# Designing an antibody Fv against a Chryseobacterium DUF2007 protein

The target is a DUF2007 domain-containing protein from Chryseobacterium: MKTYLAVLKKDINLKKLEALLKSKEIKLAAHYKTIGVVKLESALPVSETEFQAYFISVEEEKDNLTI

The starting Fv has a heavy chain (HC) and a light chain (LC), each numbered sequentially: VH: QVQLVQSGAEVKKPGASVKVSCKAFGYNFTEYGIHWVRQAPGQGLEWVGWIVMEDDLQNYAQKFQGRVTMTRDTSISTAYMELSRLRSDDTAVYYCARLDGQTLSWDIWGQGTMVTVSS VL: DIQMTQSPSSVSASVGDRVTIACRASESVGRHLNWYQQRPGKAPQLLIYAADNLQSGVPSRFSGSGSGTDFTLTINSLQPEDFATYYCQQFRLTSPTFGGGTKLEIK

The two are predicted to dock like this:
């Protein structure tokens, strides 16, 4: 299980995104609304291309510097 | 006009702390992130970090972990960076910069704050 | 952290010349690569974002290209105001990093 940070595009449909994430077994762990970032938990790599309708970028959070 | 205005230059002794402010004008402060970047004299640019005020997520560069604290006061559209246990190699110009989340770039920069650490 | 290697470290050129500056990342950064200009004594200013997008207000003589690990900033027909230091920067929320800079000097 790995953690990812993704930057949201402006004006996306959050309900549709949440449904898509659930369908791919990706957990939405946090939503940092001030900076438009979501924290994701997934056993499989989260593809930036697969989510390009919703995310500007996806990066793996390899270091647990935030806890 | 959109701008970031930083507090004035600081001279500190080793072991002291410094707190630099960065006040935003001309845009909705809560819609953009603020990052901090420093530049030692004659050197390149080095990212210091940012913090998300809405949770316990911390995004400081590893070399500053434990010495830096970044905060915001949204009521006055101001961000702060505090660096403690200063040493001479912390002498640098400290910039705040606005993150544009749609471009993933720093599109507006403050004028910089010179922090000098000397005996 | 992703290492950003910029070349050359300095270049001497004349007004009207075409200059190309290279930036290499130690691992793929996709298209999340920005270019900044810094004039002496001034804060950096954004030129190019997401590899090849010109920031509003930046002259069209500036262009960027590349993806993955290899990126280029090109300045066509240099102007006197273009003599400055240029930085590439890969963007990651957890660890953005800069190239070492390229100083562009008048010949």
């Amino acid at each position: 299980m790995k953690t990812y940070l993704a930057v949201l595009k402006k004006d996306i449909n959050l309900k549709k995104l949440e449904a898509l994430l659930k369908s791919k077994e990706i957990k939405l762990a946090a939503h940092y609304k001030t900076i438009g970032v979501v924290k994701l938990e997934s056993a499989l790599p989260v593809s930036e291309t697969e989510f390009q309708a919703y995310f500007i970028s996806v990066e793996e959070e390899k270091d647990n510097l935030t806890i | 006009q959109v701008q970031l205005v930083q507090s004035g230059a600081e001279v500190k002794k080793p072991g002291a702390s410094v707190k630099v402010s960065c006040k935003a004008f001309g845009y909705n402060f809560t819609e953009y992130g603020i990052h901090w970047v420093r530049q030692a004299p004659g050197q390149g640019l080095e990212w210091v970090g940012w913090i998300v005020m809405e949770d316990d997520l911390q995004n400081y560069a590893q070399k500053f972990q434990g010495r830096v604290t970044m905060t915001r006061d949204t009521s006055i559209s101001t961000a702060y960076m505090e660096l403690s246990r200063l040493r001479s190699d912390d002498t640098a110009v400290y910039y705040c910069a606005r993150l544009d989340g749609q471009t993933l770039s720093w599109d507006i920069w403050g004028q910089g704050t010179m922090v000098t650490v000397s005996s | 952290d992703i290492q950003m290697t910029q070349s050359p470290s300095s270049v001497s050129a004349s007004v009207g010349d075409r200059v190309t500056i290279a930036c290499r990342a130690s691992e793929s950064v996709g298209r999340h690569l920005n270019w900044y200009q810094q004039r002496p004594g001034k804060a950096p200013q954004l030129l190019i974002y997401a590899a090849d997008n010109l920031q509003s207000g930046v002259p069209s003589r500036f262009s960027g290209s590349g993806s993955g690990t290899d990126f280029t900033l090109t300045i066509n027909s240099l102007q006197p105001e273009d003599f400055a230091t240029y930085y590439c920067q890969q963007f990651r929320l957890t660890s953005p990093t800069f190239g070492g800079g390229t100083k562009l000097e008048i010949k």

All structures and binding effects described here are computed predictions, and none comes from a laboratory measurement.

## 1. HC L104W

Would you expect HC L104W to help this binder engage the target?

Prediction: No, it should greatly hinder engagement. In the starting design, our incumbent, this CDR-H3 leucine rests against target V7 and I56, both hydrophobic strand residues. With tryptophan, no reliable binding arrangement emerges, perhaps because the rigid ring is too large for the space leucine fills.

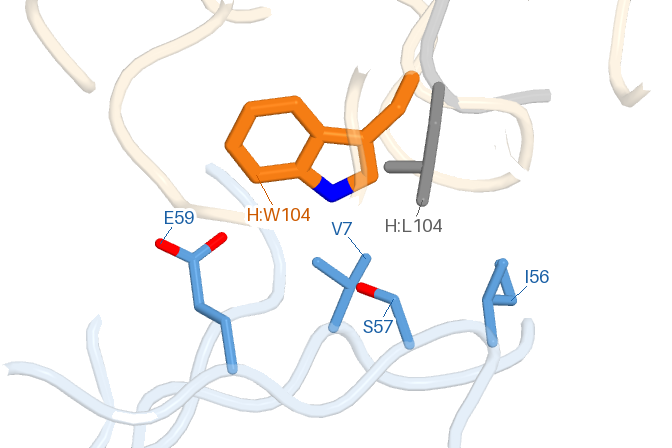
HC L104W is overlaid on the incumbent's pose, with the old side chain gray, the new one orange, and target V7, I56, S57 and E59 blue. Throughout, dashed lines are the polar contacts of just the one model drawn; a bond that most other predictions lack is treated as absent in the text.

## 2. LC R92Y

Which word fits the binding of the LC R92Y variant: stronger or weaker?

Prediction: Much weaker. The CDR-L3 arginine lies against target E59, whereas the tyrosine variant cannot be placed with confidence. A positive side chain probably suits this acidic neighbor better than a neutral ring does.

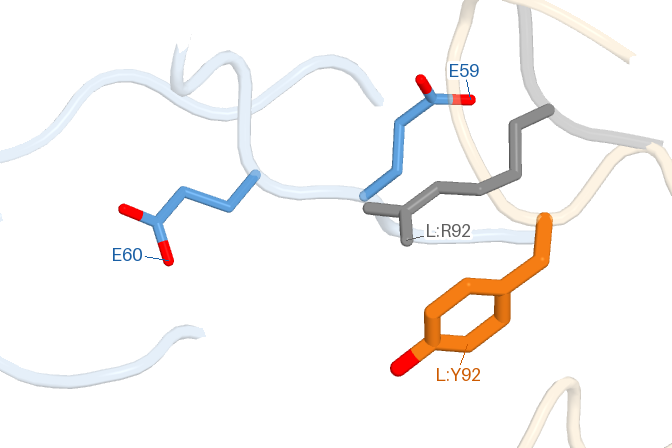
LC R92Y is overlaid on the incumbent's pose beside target E59 and E60.

## 3. LC L93H

What happens to affinity for the target when LC L93H is introduced?

Prediction: Affinity falls. The CDR-L3 leucine contacts target V37, and its backbone hydrogen-bonds to target E59. The more polar histidine meets target S57 instead, and the binder shifts.

HC G33 gains a backbone hydrogen bond with target T34, HC L99 reaches target I35, and LC R92 forms a salt bridge with target E48. These gains apparently fail to offset the losses, which include the hold of HC Q102 on target L8 and K10.

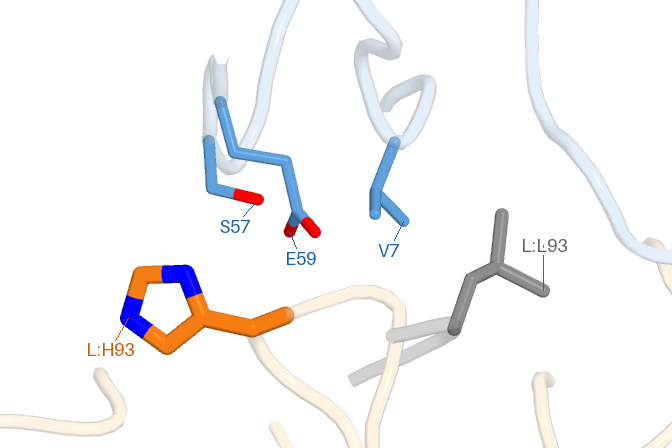
LC L93H appears near target V7, S57 and E59, with the incumbent overlaid on the new pose.

## 4. HC Q102E

How would HC Q102E change the interaction with the target?

Prediction: It would weaken it greatly. This CDR-H3 glutamine hydrogen-bonds to the backbone of target L8 and K10 and sits against K10 and I56. The glutamate variant has no dependable pose. Although similar in shape, glutamate adds a charge and cannot donate hydrogen bonds to backbone carbonyls, which may explain the result.

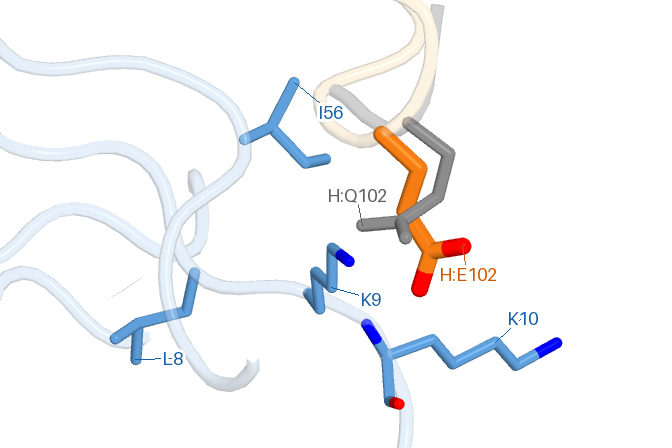
HC Q102E is overlaid on the incumbent's pose near target L8, K9, K10 and I56.

## 5. HC E54G

Relative to the incumbent, is the HC E54G variant a tighter or a looser binder?

Prediction: Looser. The CDR-H2 glutamate touches target T34 and hydrogen-bonds to it. Glycine leaves the modelled complex uncertain, plausibly because it removes that side chain and makes the loop more flexible.

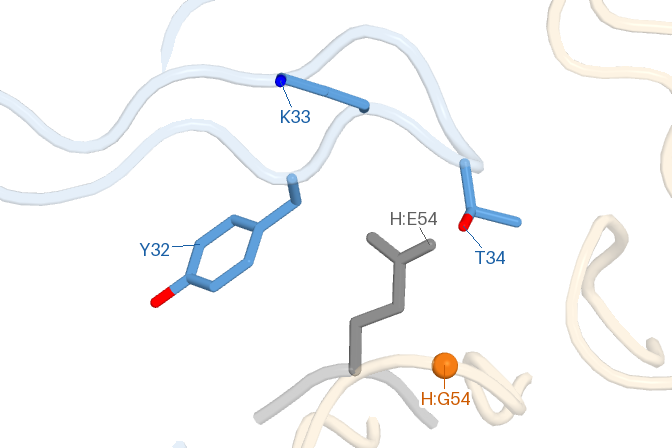
HC E54G is shown with target Y32, K33 and T34.

## 6. LC H32T

Would you expect LC H32T to help the binder engage the target?

Prediction: No, it should hinder engagement. The CDR-L1 histidine hydrogen-bonds to target E48 and nestles against E48 and S57. Threonine, probably too short to do the same, only grazes target I56. The binder shifts, with the same gains and losses elsewhere as in LC L93H.

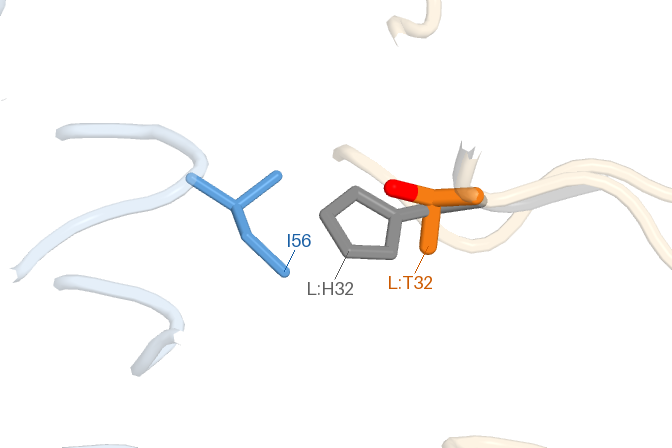
LC H32T appears near target I56, with the incumbent overlaid on the new pose.

## 7. HC E54S

Is stronger or weaker the word for binding by the HC E54S variant?

Prediction: Weaker, by a wide margin. The glutamate's hydrogen bond to target T34 gives way to a complex with no trustworthy arrangement. Serine can form hydrogen bonds but, like glycine, may lack the reach. The contacts do not explain why its penalty is the larger.

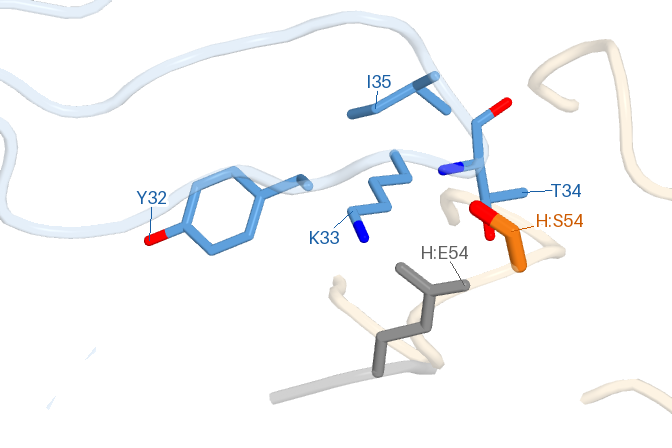
HC E54S is overlaid on the incumbent's pose beside target Y32, K33, T34 and I35.

## 8. LC H32K

What happens to affinity when the binder carries LC H32K?

Prediction: Affinity falls. Lysine keeps the contact with target S57 and exchanges histidine's hydrogen bond to target E48 for a salt bridge. Elsewhere, HC W50 meets target L65, while HC E54 loses its hydrogen bond to target T34. Taken with the threonine variant, this suggests that histidine's particular shape matters more than simply pairing charges.

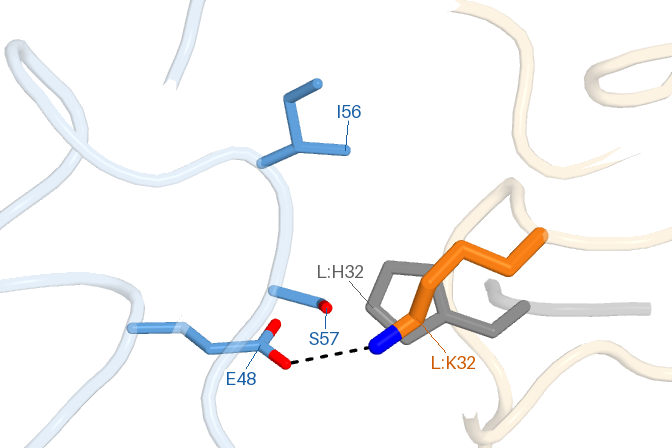
LC H32K is shown with target E48, I56 and S57.

## 9. HC Y32F

How would HC Y32F alter the interaction?

Prediction: It likely wouldn't change it. This CDR-H1 tyrosine has no consistent contact with the target, and phenylalanine merely brushes target T34. The hydroxyl appears to matter little, and the replacement is not kept.

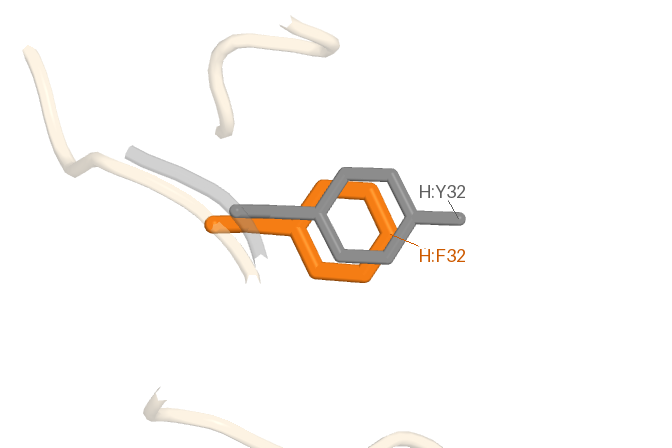
HC Y32F is shown with no target residue near enough to draw.

## 10. HC Q102M

Compared with the incumbent, does the HC Q102M variant bind more tightly or more loosely?

Prediction: Far more loosely. Methionine is roughly as long as glutamine but lacks the amide that bonds to the backbone of target L8 and K10, and no convincing pose results. As with glutamate, similar size seems a poor substitute for a neutral hydrogen-bond donor.

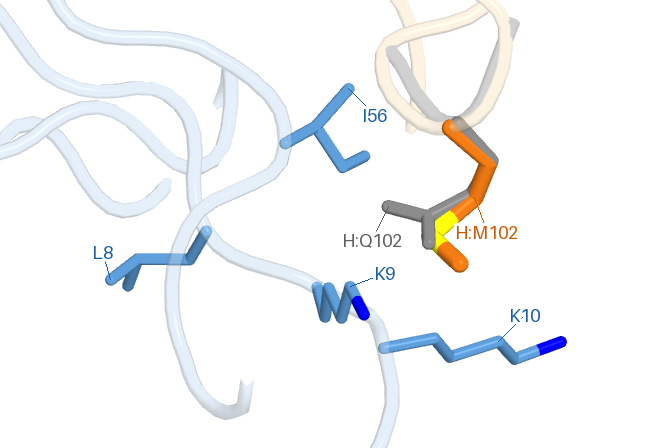
HC Q102M is overlaid on the incumbent's pose near target L8, K9, K10 and I56.

## 11. HC G101E

Should HC G101E help the binder engage the target?

Prediction: No, it should hinder engagement severely. This CDR-H3 glycine makes only glancing contact with target V7 and I56, and with glutamate the binder's placement becomes unreliable. A likely reason is the cost of pulling a charged group out of water to sit beside hydrophobic residues.

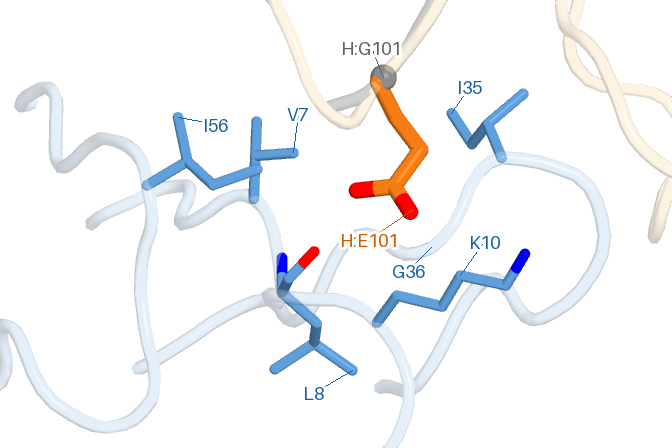
HC G101E is overlaid on the incumbent's pose among target V7, L8, K10, I35, G36 and I56.

## 12. HC Q58L

Which describes the HC Q58L variant's binding: stronger or weaker?

Prediction: Weaker. The CDR-H2 glutamine only skims target L65 and T66, yet leucine leaves the pose in doubt. Such light contacts do not explain the loss.

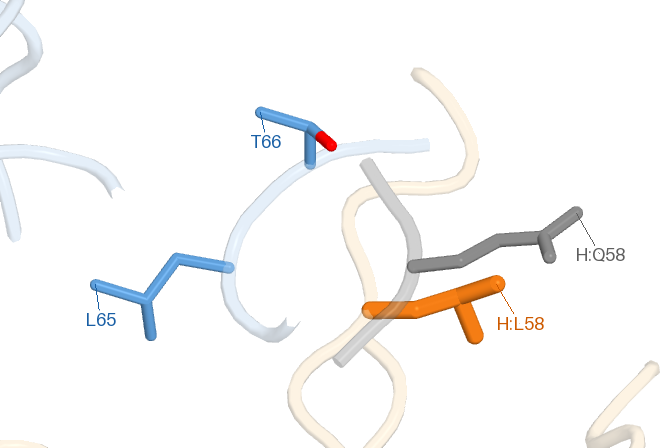
HC Q58L is shown with target L65 and T66.

## 13. LC L93W

What does introducing LC L93W do to affinity?

Prediction: Affinity falls. Tryptophan lies against target S57 and E59, giving up leucine's contact with V37 and its backbone hydrogen bond to E59. As the binder moves, HC G33 and M53 engage target T34, and HC L99 meets target I35.

However, HC Q102 loses its bonds to the target backbone, and HC L104 leaves target I56. Histidine and tryptophan both displace the binder, suggesting that rings fit here less well than leucine.

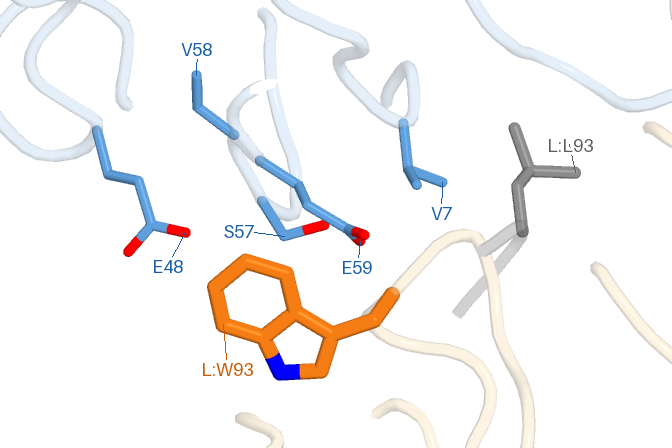
LC L93W appears near target V7, E48, S57, V58 and E59, with the incumbent overlaid on the new pose.

## 14. HC W50Y

How would HC W50Y affect the interaction with the target?

Prediction: It would weaken it sharply. The CDR-H2 tryptophan has only faint contact with target I35, yet the tyrosine variant finds no settled pose. That contact hardly accounts for so large an effect; the bigger ring may support the surrounding binder loops.

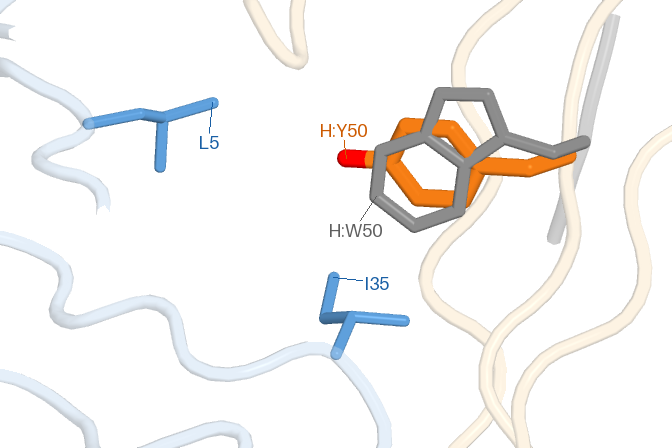
HC W50Y is shown with target L5 and I35.

## 15. HC L57H

Is the HC L57H variant a tighter or a looser binder than the incumbent?

Prediction: Looser. The CDR-H2 leucine leans on target Y32. Histidine keeps that contact, reaches target K39 and hydrogen-bonds to target Y32 and E61, while HC W50 and L99 meet target L5 and I35, respectively.

But the pose shifts, and HC Q102 loses its hold on target L8 and K10. Richer local contacts seemingly do not pay for the altered overall fit, and the starting design remains the incumbent.

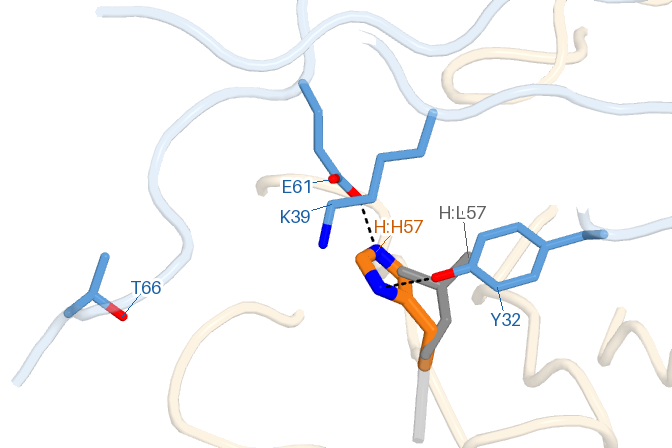
HC L57H is shown with target Y32, K39, E61 and T66.

## 16. HC G101F

Would you expect HC G101F to help this binder engage the target?

Prediction: Yes, it should help greatly. Where glycine scarcely reaches target V7 and I56, phenylalanine presses against target I35 and V37. Its nonpolar ring probably covers a hydrophobic surface that glycine leaves unfilled and glutamate suits poorly.

HC Q102 loses its hydrogen bonds to the backbone of target L8 and K10 here too, so that loss alone need not spoil a design. This variant becomes the incumbent.

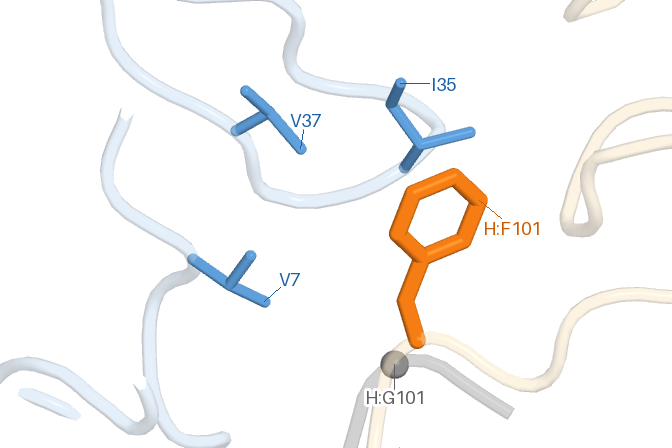
HC G101F is shown with target V7, I35 and V37.

## 17. HC D55E

With HC D55E added to the incumbent, is binding stronger or weaker?

Prediction: Neither; about equal. The CDR-H2 aspartate has no lasting target contact. The longer glutamate reaches target Y32 and hydrogen-bonds to the side chain and backbone of target T34, while HC Q102 regains its bond to target L8. The cost of desolvating and ordering glutamate may cancel these gains, and the replacement is not carried forward.

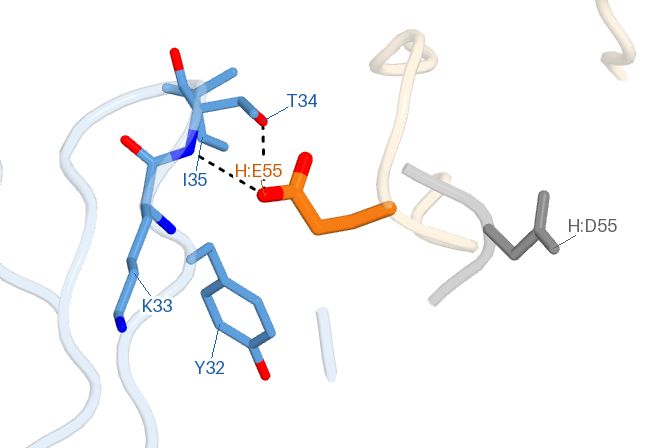
HC D55E appears near target Y32, K33, T34 and I35, with the incumbent overlaid on the new pose.

## 18. HC T30I

What happens to affinity when HC T30I is introduced into the incumbent?

Prediction: Affinity rises. The CDR-H1 threonine only brushes target T34 and I35, whereas isoleucine settles against T34. HC Q102 also recovers its hydrogen bond to the backbone of target L8. The larger nonpolar side chain may fit against the methyl group of T34, and either contact could contribute. The replacement is kept.

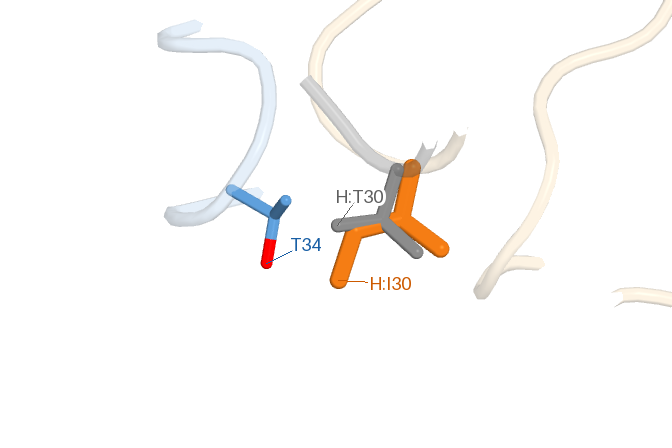
HC T30I is shown with target T34.

## What this target wants from a binder

The best design overall carries HC G101F and HC T30I and is predicted to bind far better than the start: VH: QVQLVQSGAEVKKPGASVKVSCKAFGYNFIEYGIHWVRQAPGQGLEWVGWIVMEDDLQNYAQKFQGRVTMTRDTSISTAYMELSRLRSDDTAVYYCARLDFQTLSWDIWGQGTMVTVSS VL: DIQMTQSPSSVSASVGDRVTIACRASESVGRHLNWYQQRPGKAPQLLIYAADNLQSGVPSRFSGSGSGTDFTLTINSLQPEDFATYYCQQFRLTSPTFGGGTKLEIK

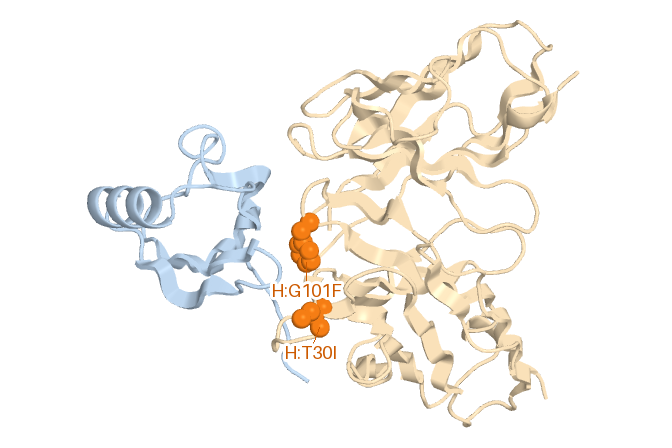
The whole final complex shows the target in pale blue, the binder in pale orange, and the side chains that differ from the start as orange spheres.

The predictions favor well-fitted hydrophobic cover for target V7, I35, V37 and I56. In the final complex, HC F101 spans V7, I35 and V37, HC L104 covers V7 and I56, and HC V52 adds contact with I35. Aliphatic side chains also suit HC I30 against target T34 and HC L57 against target Y32, while framework residue HC Q65 rests on target L65.

Around this patch, they favor specific polar partners: glutamine at HC 102 for the backbone of target L8, and histidine at LC 32 for target E48 and S57. Target E59 is held by LC R92, the backbone of LC L93, and both the backbone and side chain of LC T94. HC W50, E54 and Q58 also seem worth keeping, although they are not among the main final contacts.

The predictions argue against a negative charge at HC 101, tryptophan at HC 104, tyrosine at LC 92, very short side chains at HC 54 and loss of the amide at HC 102. They also disfavor rings at LC 93 and histidine at HC 57, which gain contacts while displacing the binder. Both predicted improvements come from adding nonpolar bulk where a small residue only just reaches the target.